Mutations in a minibinder against a bacterial nucleotidyltransferase family protein

The target was a bacterial nucleotidyltransferase family protein, or possibly one domain of it. Its site spanned helices, strands and adjoining loops.

Target sequence: MKLTREYVLEQLEQHAEELRAFGVTRIGLFGSVARGEASEDSDLDFVIELKEYTSDAFFDTAFFLEDLFGCKVDIGTIRSIRPELKDQILSEAVYAETI

Starting binder, 94 residues: MKKKEKKKEEKKELEKKEKKLNIIPQAYKEVDKIAEKKGLSKDKKQFLAAKYLFEYHGGFFSLKEMFKEFPGVNKEKYKENKKEVNEIFKLLKQ

Backbone model:
């Protein structure tokens, strides 16, 4: 299934309460889907902020998103972005507005 | 001039990578004793080590990199083992 940026953002906003329950305070989509360059086999790439920086919050969010979208998900925290990637990721990230 | 700067930058990146690798064996070392005492499966030990690394060393930027180092952590195993591994992890924090 091919996912669009608009569909992904809509789904994040519809599930904002569940994301908040895991402790997510911000979530942004980046990578090929955000750029409109996705294929049917594209991963979803997210950057997140967490209220508490725990492994459970990280894994809960990741696996919830995989269930929601039915594809592989890669997430990272904004706090831990590798310096060499930071400007690119933050410049292309599109954030869900209701979280 | 530029060759020296690139070599210096490449050395810096190698040192960062070596530092990351050292914290993975350290994470396994820290959990090994309780994992053996509790008779944990390989998957549960890997999950415990991944939690230790995340909580005490800032983790990795991406989930994909985490799975490379801890292949026994996946969606199904996470759901299955989460409660037990979390209880054991509390013992590590004491």
């Amino acid at each position: 299934m091919k996912l669009t940026r608009e569909y992904v953002l809509e789904q994040l906003e519809q599930h904002a309460e569940e994301l908040r329950a895991f402790g997510v305070t911000r979530i942004g989509l980046f990578g090929s889907v955000a750029r409109g360059e996705a294929s049917e086999d594209s991963d979803l790439d997210f950057v997140i902020e967490l209220k508490e920086y725990t492994s459970d919050a990280f894994f809960d969010t990741a696996f919830f998103l995989e269930d929601l979208f039915g594809c592989k998900v890669d997430i990272g925290t904004i706090r831990s972005i590798r310096p060499e990637l930071k400007d690119q990721i933050l410049s292309e990230a599109v954030y869900a507005e209701t979280i | 001039m530029k060759k020296k700067e690139k070599k210096k930058e490449e050395k810096k990146e190698l040192e960062k990578k070596e530092k990351k690798l050292n914290i993975i064996p350290q994470a396994y070392k820290e959990v090994d004793k309780i994992a053996e005492k509790k008779g944990l499966s390989k998957d549960k030990k890997q999950f415990l080590a991944a939690k230790y690394l995340f909580e005490y060393h800032g983790g990795f930027f991406s989930l994909k990199e985490m799975f490379k180092e801890f292949p026994g952590v996946n969606k199904e195993k996470y759901k299955e083992n989460k409660k037990e591994v979390n209880e054991i992890f509390k013992l590590l924090k004491q």

The site combined aromatic target residues (Y53, F58, F59, F63), acidic ones (including D56, D60 and D67), the strand from V73 to G76 and the segment beyond it. All structures and binding outcomes here were computer predictions, not measurements. Each design mutated the best binder so far, called the template.

The first design, E65->D, shortened a helix 3 residue that formed a salt bridge with target R82. Predicted affinity was conserved. The aspartate made no lasting contact, suggesting that the bridge mattered little, and the starting binder remained the template.

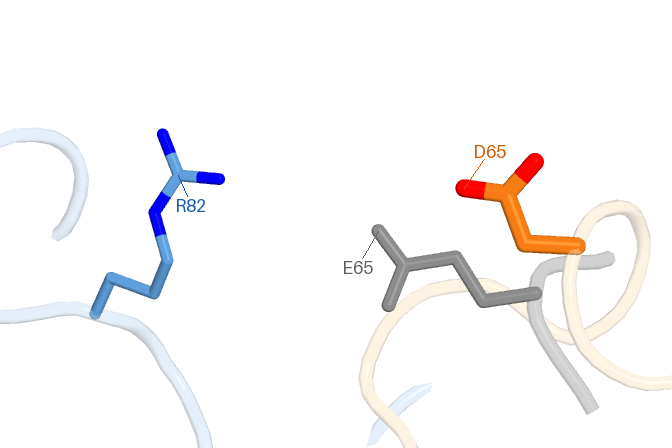
E65->D near target R82, with the old side chain gray, the new one orange and the target blue. Only one of the repeated predictions is pictured each time, with dashes for its possible hydrogen bonds; a bond that most other predictions lack is treated as absent in the text.

Y78->K replaced a helix 4 tyrosine that lay against target F59, D60 and F63 and hydrogen-bonded to D60. It weakened predicted binding. The lysine still reached both phenylalanines and paired with target D60, so a salt bridge apparently could not substitute for the ring.

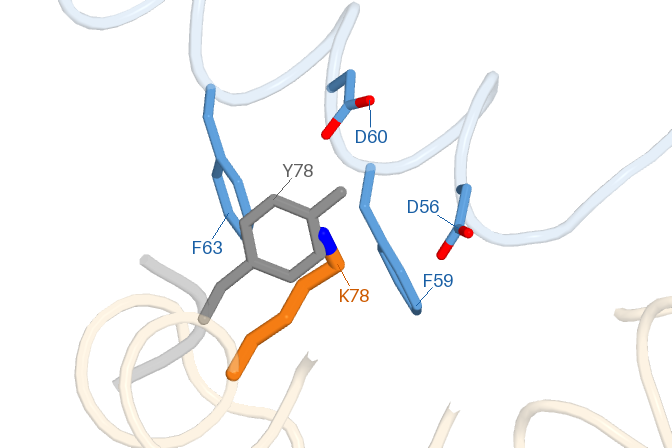
Y78->K among target D56, F59, D60 and F63.

K75->Q altered a helix 4 lysine that rested on target F63 and paired with D67. It left modelled binding where it was. Glutamine kept the packing and hydrogen-bonded to target D67 and the F63 backbone, so the charge seemed dispensable.

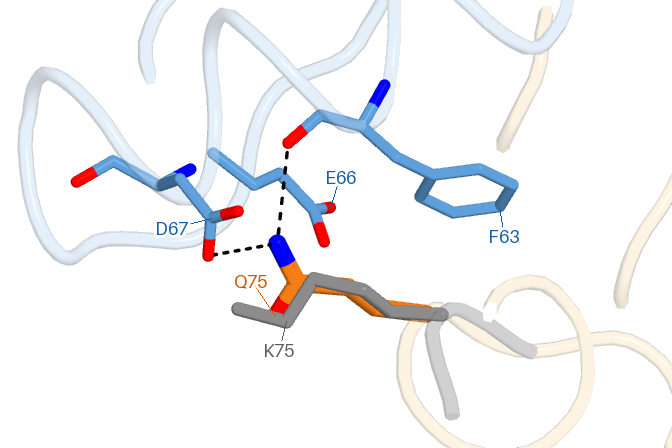
K75->Q beside target F63, E66 and D67.

K75->M put a nonpolar side chain at that same contact with target F63 and D67. The binder showed parity with the template in predicted affinity. Methionine lay against target F59, A62 and F63, perhaps offsetting the lost salt bridge.

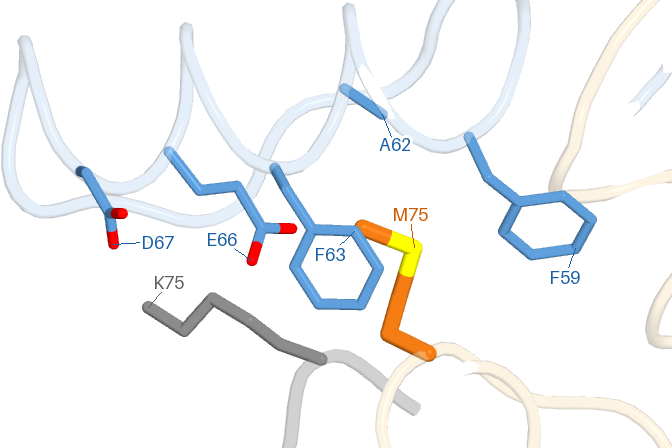
K75->M with target F59, A62, F63, E66 and D67.

E55->S/G58->F/K79->Q changed a helix 2 glutamate hydrogen-bonded to target S55, a loop glycine grazing target S80 and a lysine without steady contacts. It was predicted to be a wash. The phenylalanine met target Y53 and bonded through its backbone to R79, but the serine made no contact and binder F61 left target I81 and I89. Gains and losses may have cancelled.

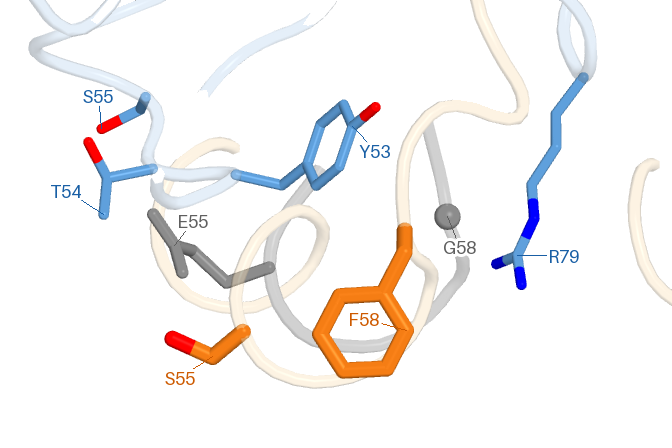
G58->F and E55->S with target Y53, T54, S55 and R79.

E55->K/L63->M/Y78->E changed the partners of target S55 and D60, along with a helix 3 leucine nestled against target F58, F59 and A62, its backbone bonded to target D74 and I75. Predicted affinity was severely compromised. The binder shifted and the lysine lost target S55, though methionine kept the backbone bonds. The new glutamate sat near target D56 and D60, making repulsion a plausible but unisolated cause.

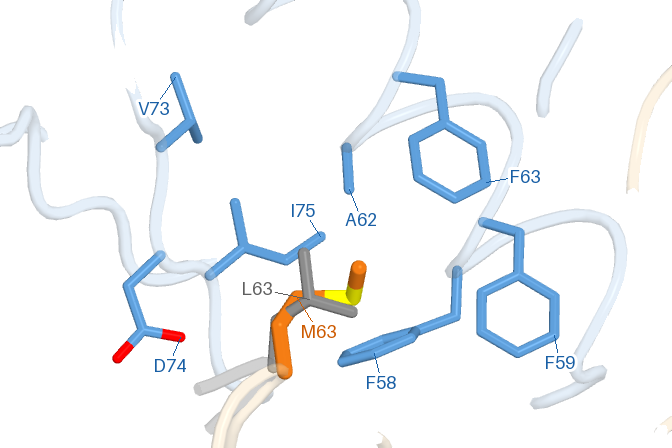
L63->M with target F58, F59, A62, F63 and V73 to I75.

K51->W/G58->W/L63->I replaced a helix 2 lysine bonded to target S55 and D56, the glycine near target S80 and the same leucine. The combination weakened computed binding. In a shifted pose, binder W51 covered target T54, S55 and F58, binder W58 met target S80, and isoleucine touched target F58, F59 and I75. The lysine's bonds vanished and binder F54 lost some packing, possibly because of the added bulk.

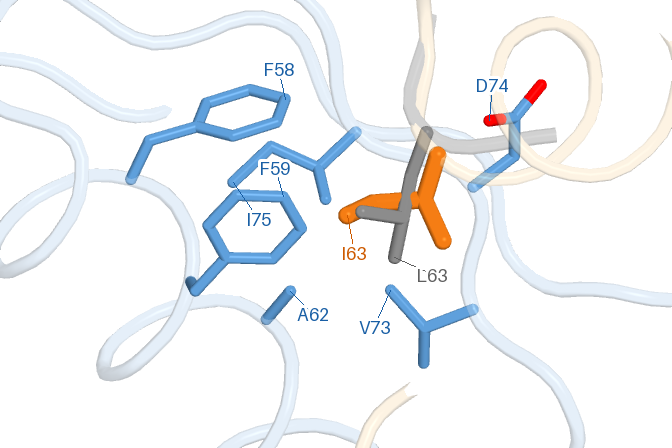
L63->I with target F58, F59, A62 and V73 to I75.

K51->A/F61->M/K75->R changed the lysines paired with target D56 and D67, and a loop phenylalanine touching target S80, I81 and I89. Placed in the template, they left predicted binding where it was. Alanine and methionine made only glancing contact, while arginine bridged to both target E66 and D67, which may have compensated.

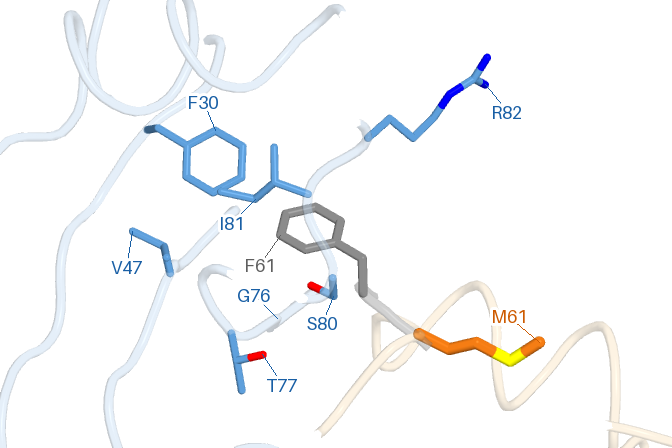
F61->M with target F30, V47, G76, T77 and S80 to R82.

G58->F/L63->E/N74->L replaced the leucine on target F58, F59 and A62, plus loop residues that skimmed target S80 and F63. The binder showed a large loss in predicted affinity. It could not be placed reliably, so its contacts were unknown. Burying a carboxylate in a hydrophobic patch near target D74 was one likely cost.

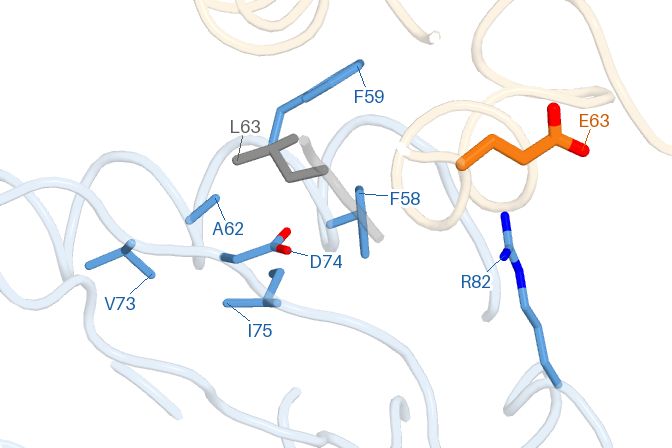
L63->E laid onto the template's pose, near target F58, F59, A62, V73 to I75 and R82.

E13->D/S62->F/L63->Q changed that leucine again, with a helix 1 glutamate lacking steady contacts and a loop serine brushing target D74 and I75. By prediction it was likely a wash. Glutamine touched target F58 and hydrogen-bonded to E66 and the V73 and I75 backbone, phenylalanine covered target D74 to G76, and aspartate stayed free. A neutral polar residue thus seemed tolerable at binder position 63, at least with this neighbor.

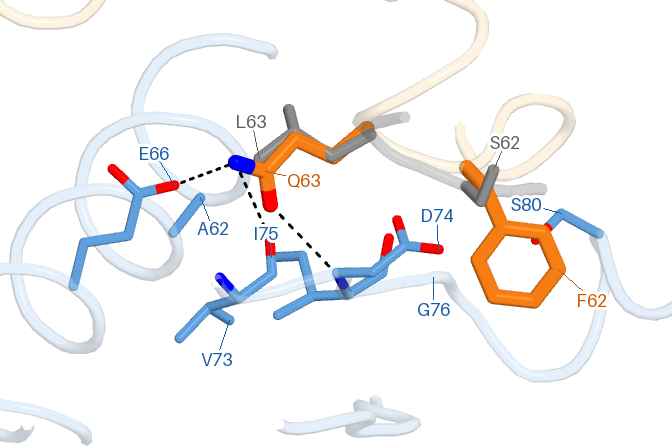
L63->Q and S62->F with target A62, E66, V73 to G76 and S80.

F54->E removed a helix 2 ring that sat against target Y53, T54, S55 and F58. Introduced into the binder, it compromised predicted affinity. Glutamate retained only target S55, which pointed to lost aromatic packing as the cause.

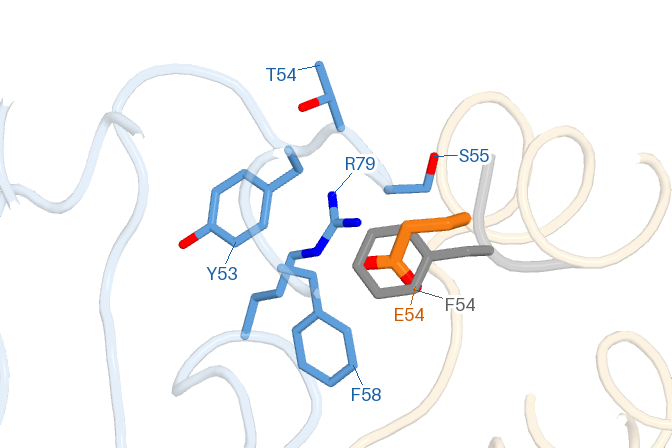
F54->E with target Y53, T54, S55, F58 and R79.

E55->S/N74->T/Y78->W changed the partner of target S55, the asparagine skimming target F63 and the tyrosine on target F59, D60 and F63. It weakened modelled binding. Tryptophan kept similar contacts and added target D56, serine lost target S55, and threonine remained peripheral. Since E55->S had been tolerated in another combination, the larger ring was a suspect, though the contacts did not settle it.

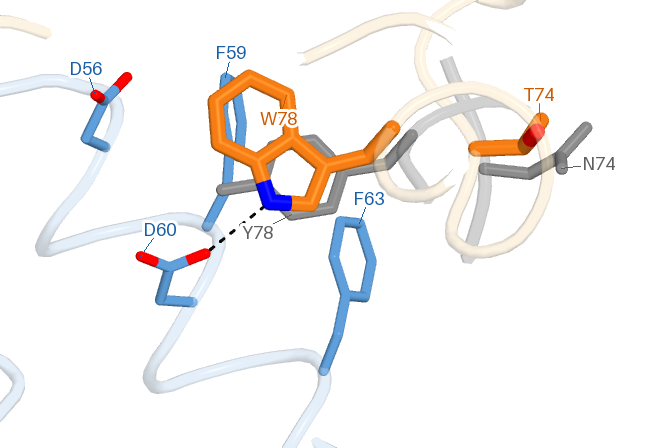
Y78->W and N74->T with target D56, F59, D60 and F63.

E55->S/E65->Y/N86->Y replaced residues making polar links to target S55, R82 and D56, respectively. Predicted binding stayed where it was. Those links disappeared, while the backbone of binder F60 gained bonds to target T77. The links were presumably minor or replaceable.

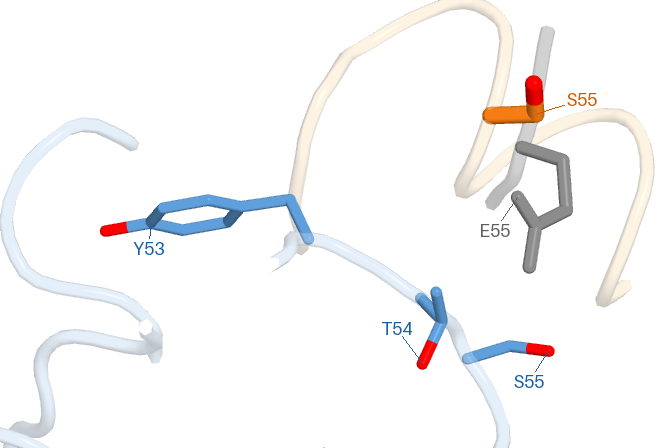
E55->S beside target Y53, T54 and S55.

S62->Y enlarged the serine that brushed target D74 and I75. The binder matched the template, still the starting sequence, in computed affinity. Tyrosine lay along target D74 to G76, so covering this strand apparently added little.

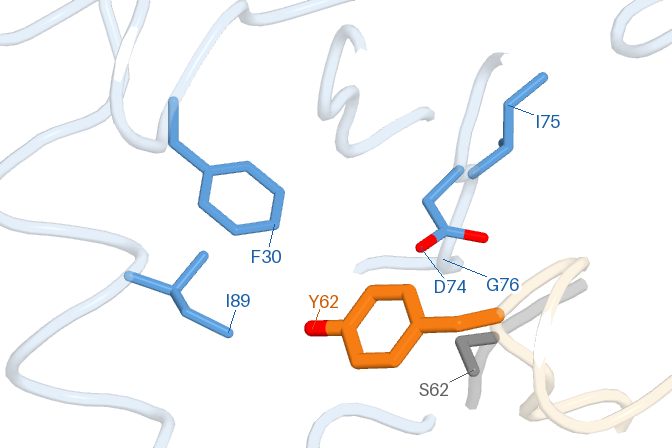
S62->Y with target F30, D74 to G76 and I89.

K16->F replaced a helix 1 lysine that had no lasting target contact. It was predicted to be a large improvement, and the design became the template. The ring settled against target S80, I81, R82 and P83. Binder E13 now engaged target R82 and E84, and binder G59 bonded to target T77, while binder F61 released target I81 and I89. The gain probably came from drawing helix 1 into the interface.

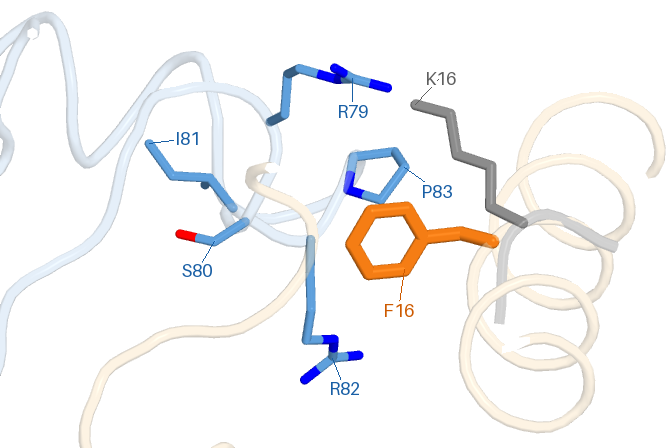
K16->F with target R79 to P83, the old binder laid onto the new pose.

K51->Y/G58->P/K75->R changed the lysine bonded to target S55 and D56, the glycine whose backbone now bonded to target R79, and the lysine on target F63 and D67. Predicted affinity fell below the new template's. Proline added packing on target Y53 and arginine reached target E66, but tyrosine offered target D56 only a hydrogen bond. Losing that salt bridge, or fitting a ring there, may have been the cost.

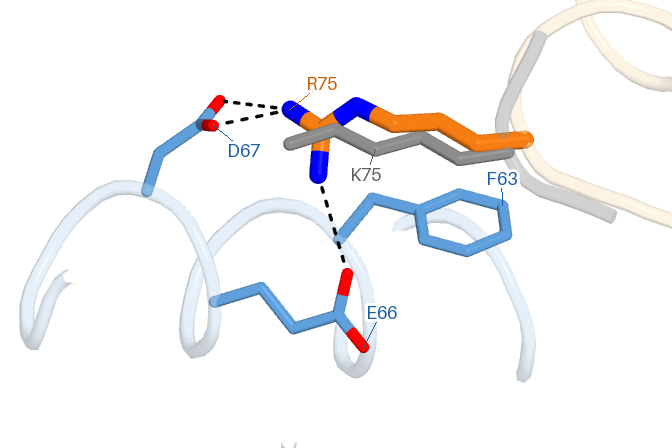
K75->R beside target F63, E66 and D67.

E13->A/K17->E/F54->W altered the glutamate on target R82 and E84, a lysine close to the like-charged target R82, and the ring on target Y53, T54, S55 and F58. It left predicted binding unchanged and was not kept. Tryptophan held the same partners, while both helix 1 replacements scarcely reached the target. Relief of repulsion may have balanced the lost salt bridge.

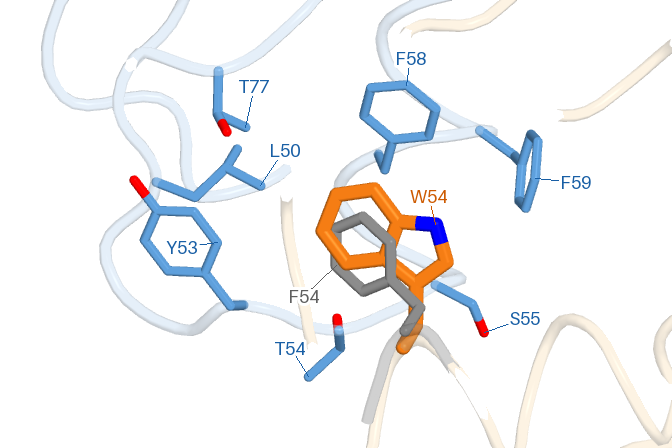
F54->W with target L50, Y53 to S55, F58, F59 and T77.

F54->W/G58->P/K75->R changed that same ring, the glycine bonded to target R79 and the lysine on target F63 and D67. Placed in the template, they shifted predicted binding favorably and were kept. The earlier partners remained, with proline adding target Y53 and arginine adding target E66, and binder K20 bonded to the backbone of target S80. No single mutation could be credited, but the proline and arginine fared better with F54->W than with K51->Y.

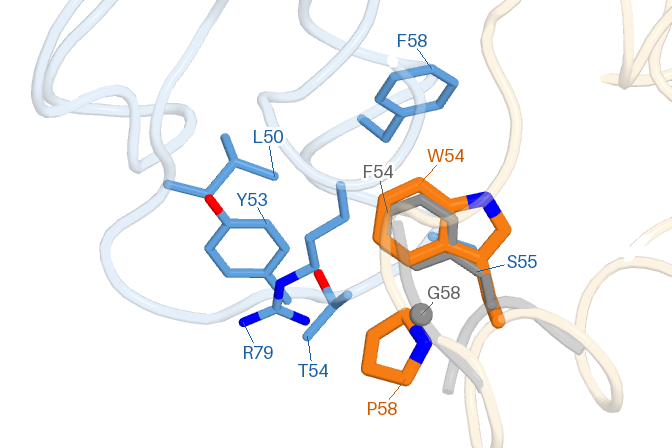
F54->W and G58->P with target L50, Y53 to S55, F58 and R79.

The best design overall was K16->F/F54->W/G58->P/K75->R, with a confidently modelled interface and far better predicted binding than the start.

Final sequence: MKKKEKKKEEKKELEFKEKKLNIIPQAYKEVDKIAEKKGLSKDKKQFLAAKYLWEYHPGFFSLKEMFKEFPGVNREKYKENKKEVNEIFKLLKQ

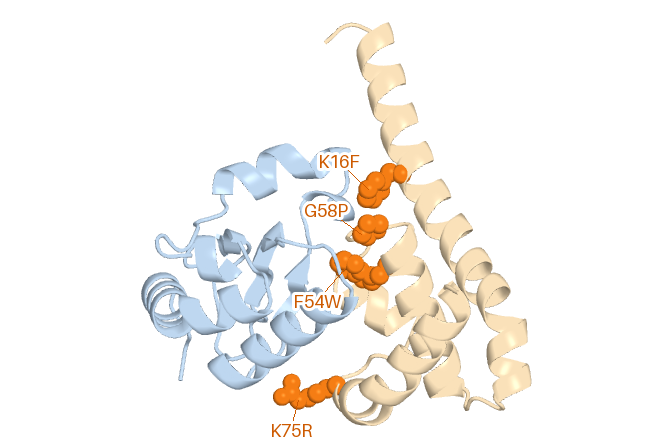
The final complex, with the target pale blue, the binder pale orange and the mutated side chains as orange spheres.

The predictions favored aromatic packing at separate parts of the site. Phenylalanine at binder position 16, against target S80 to P83, gave the only gain traced to a single mutation. Binder position 54 suited phenylalanine or tryptophan against target Y53 and F58, and position 78 did best as tyrosine over target F59, D60 and F63. Leucine at binder position 63 fitted the hydrophobic patch while its backbone bonded to the target strand. Around these, the best design had proline at 58 and basic residues at 51, 64, 75 and 82 facing target acids, although position 75 also tolerated neutral side chains.

The predictions disfavored glutamate at binder position 54 and, within combined mutations, glutamate at 63 or 78 and large rings at 51. They were largely indifferent to a ring at binder position 62 or to losing the salt bridge at 65.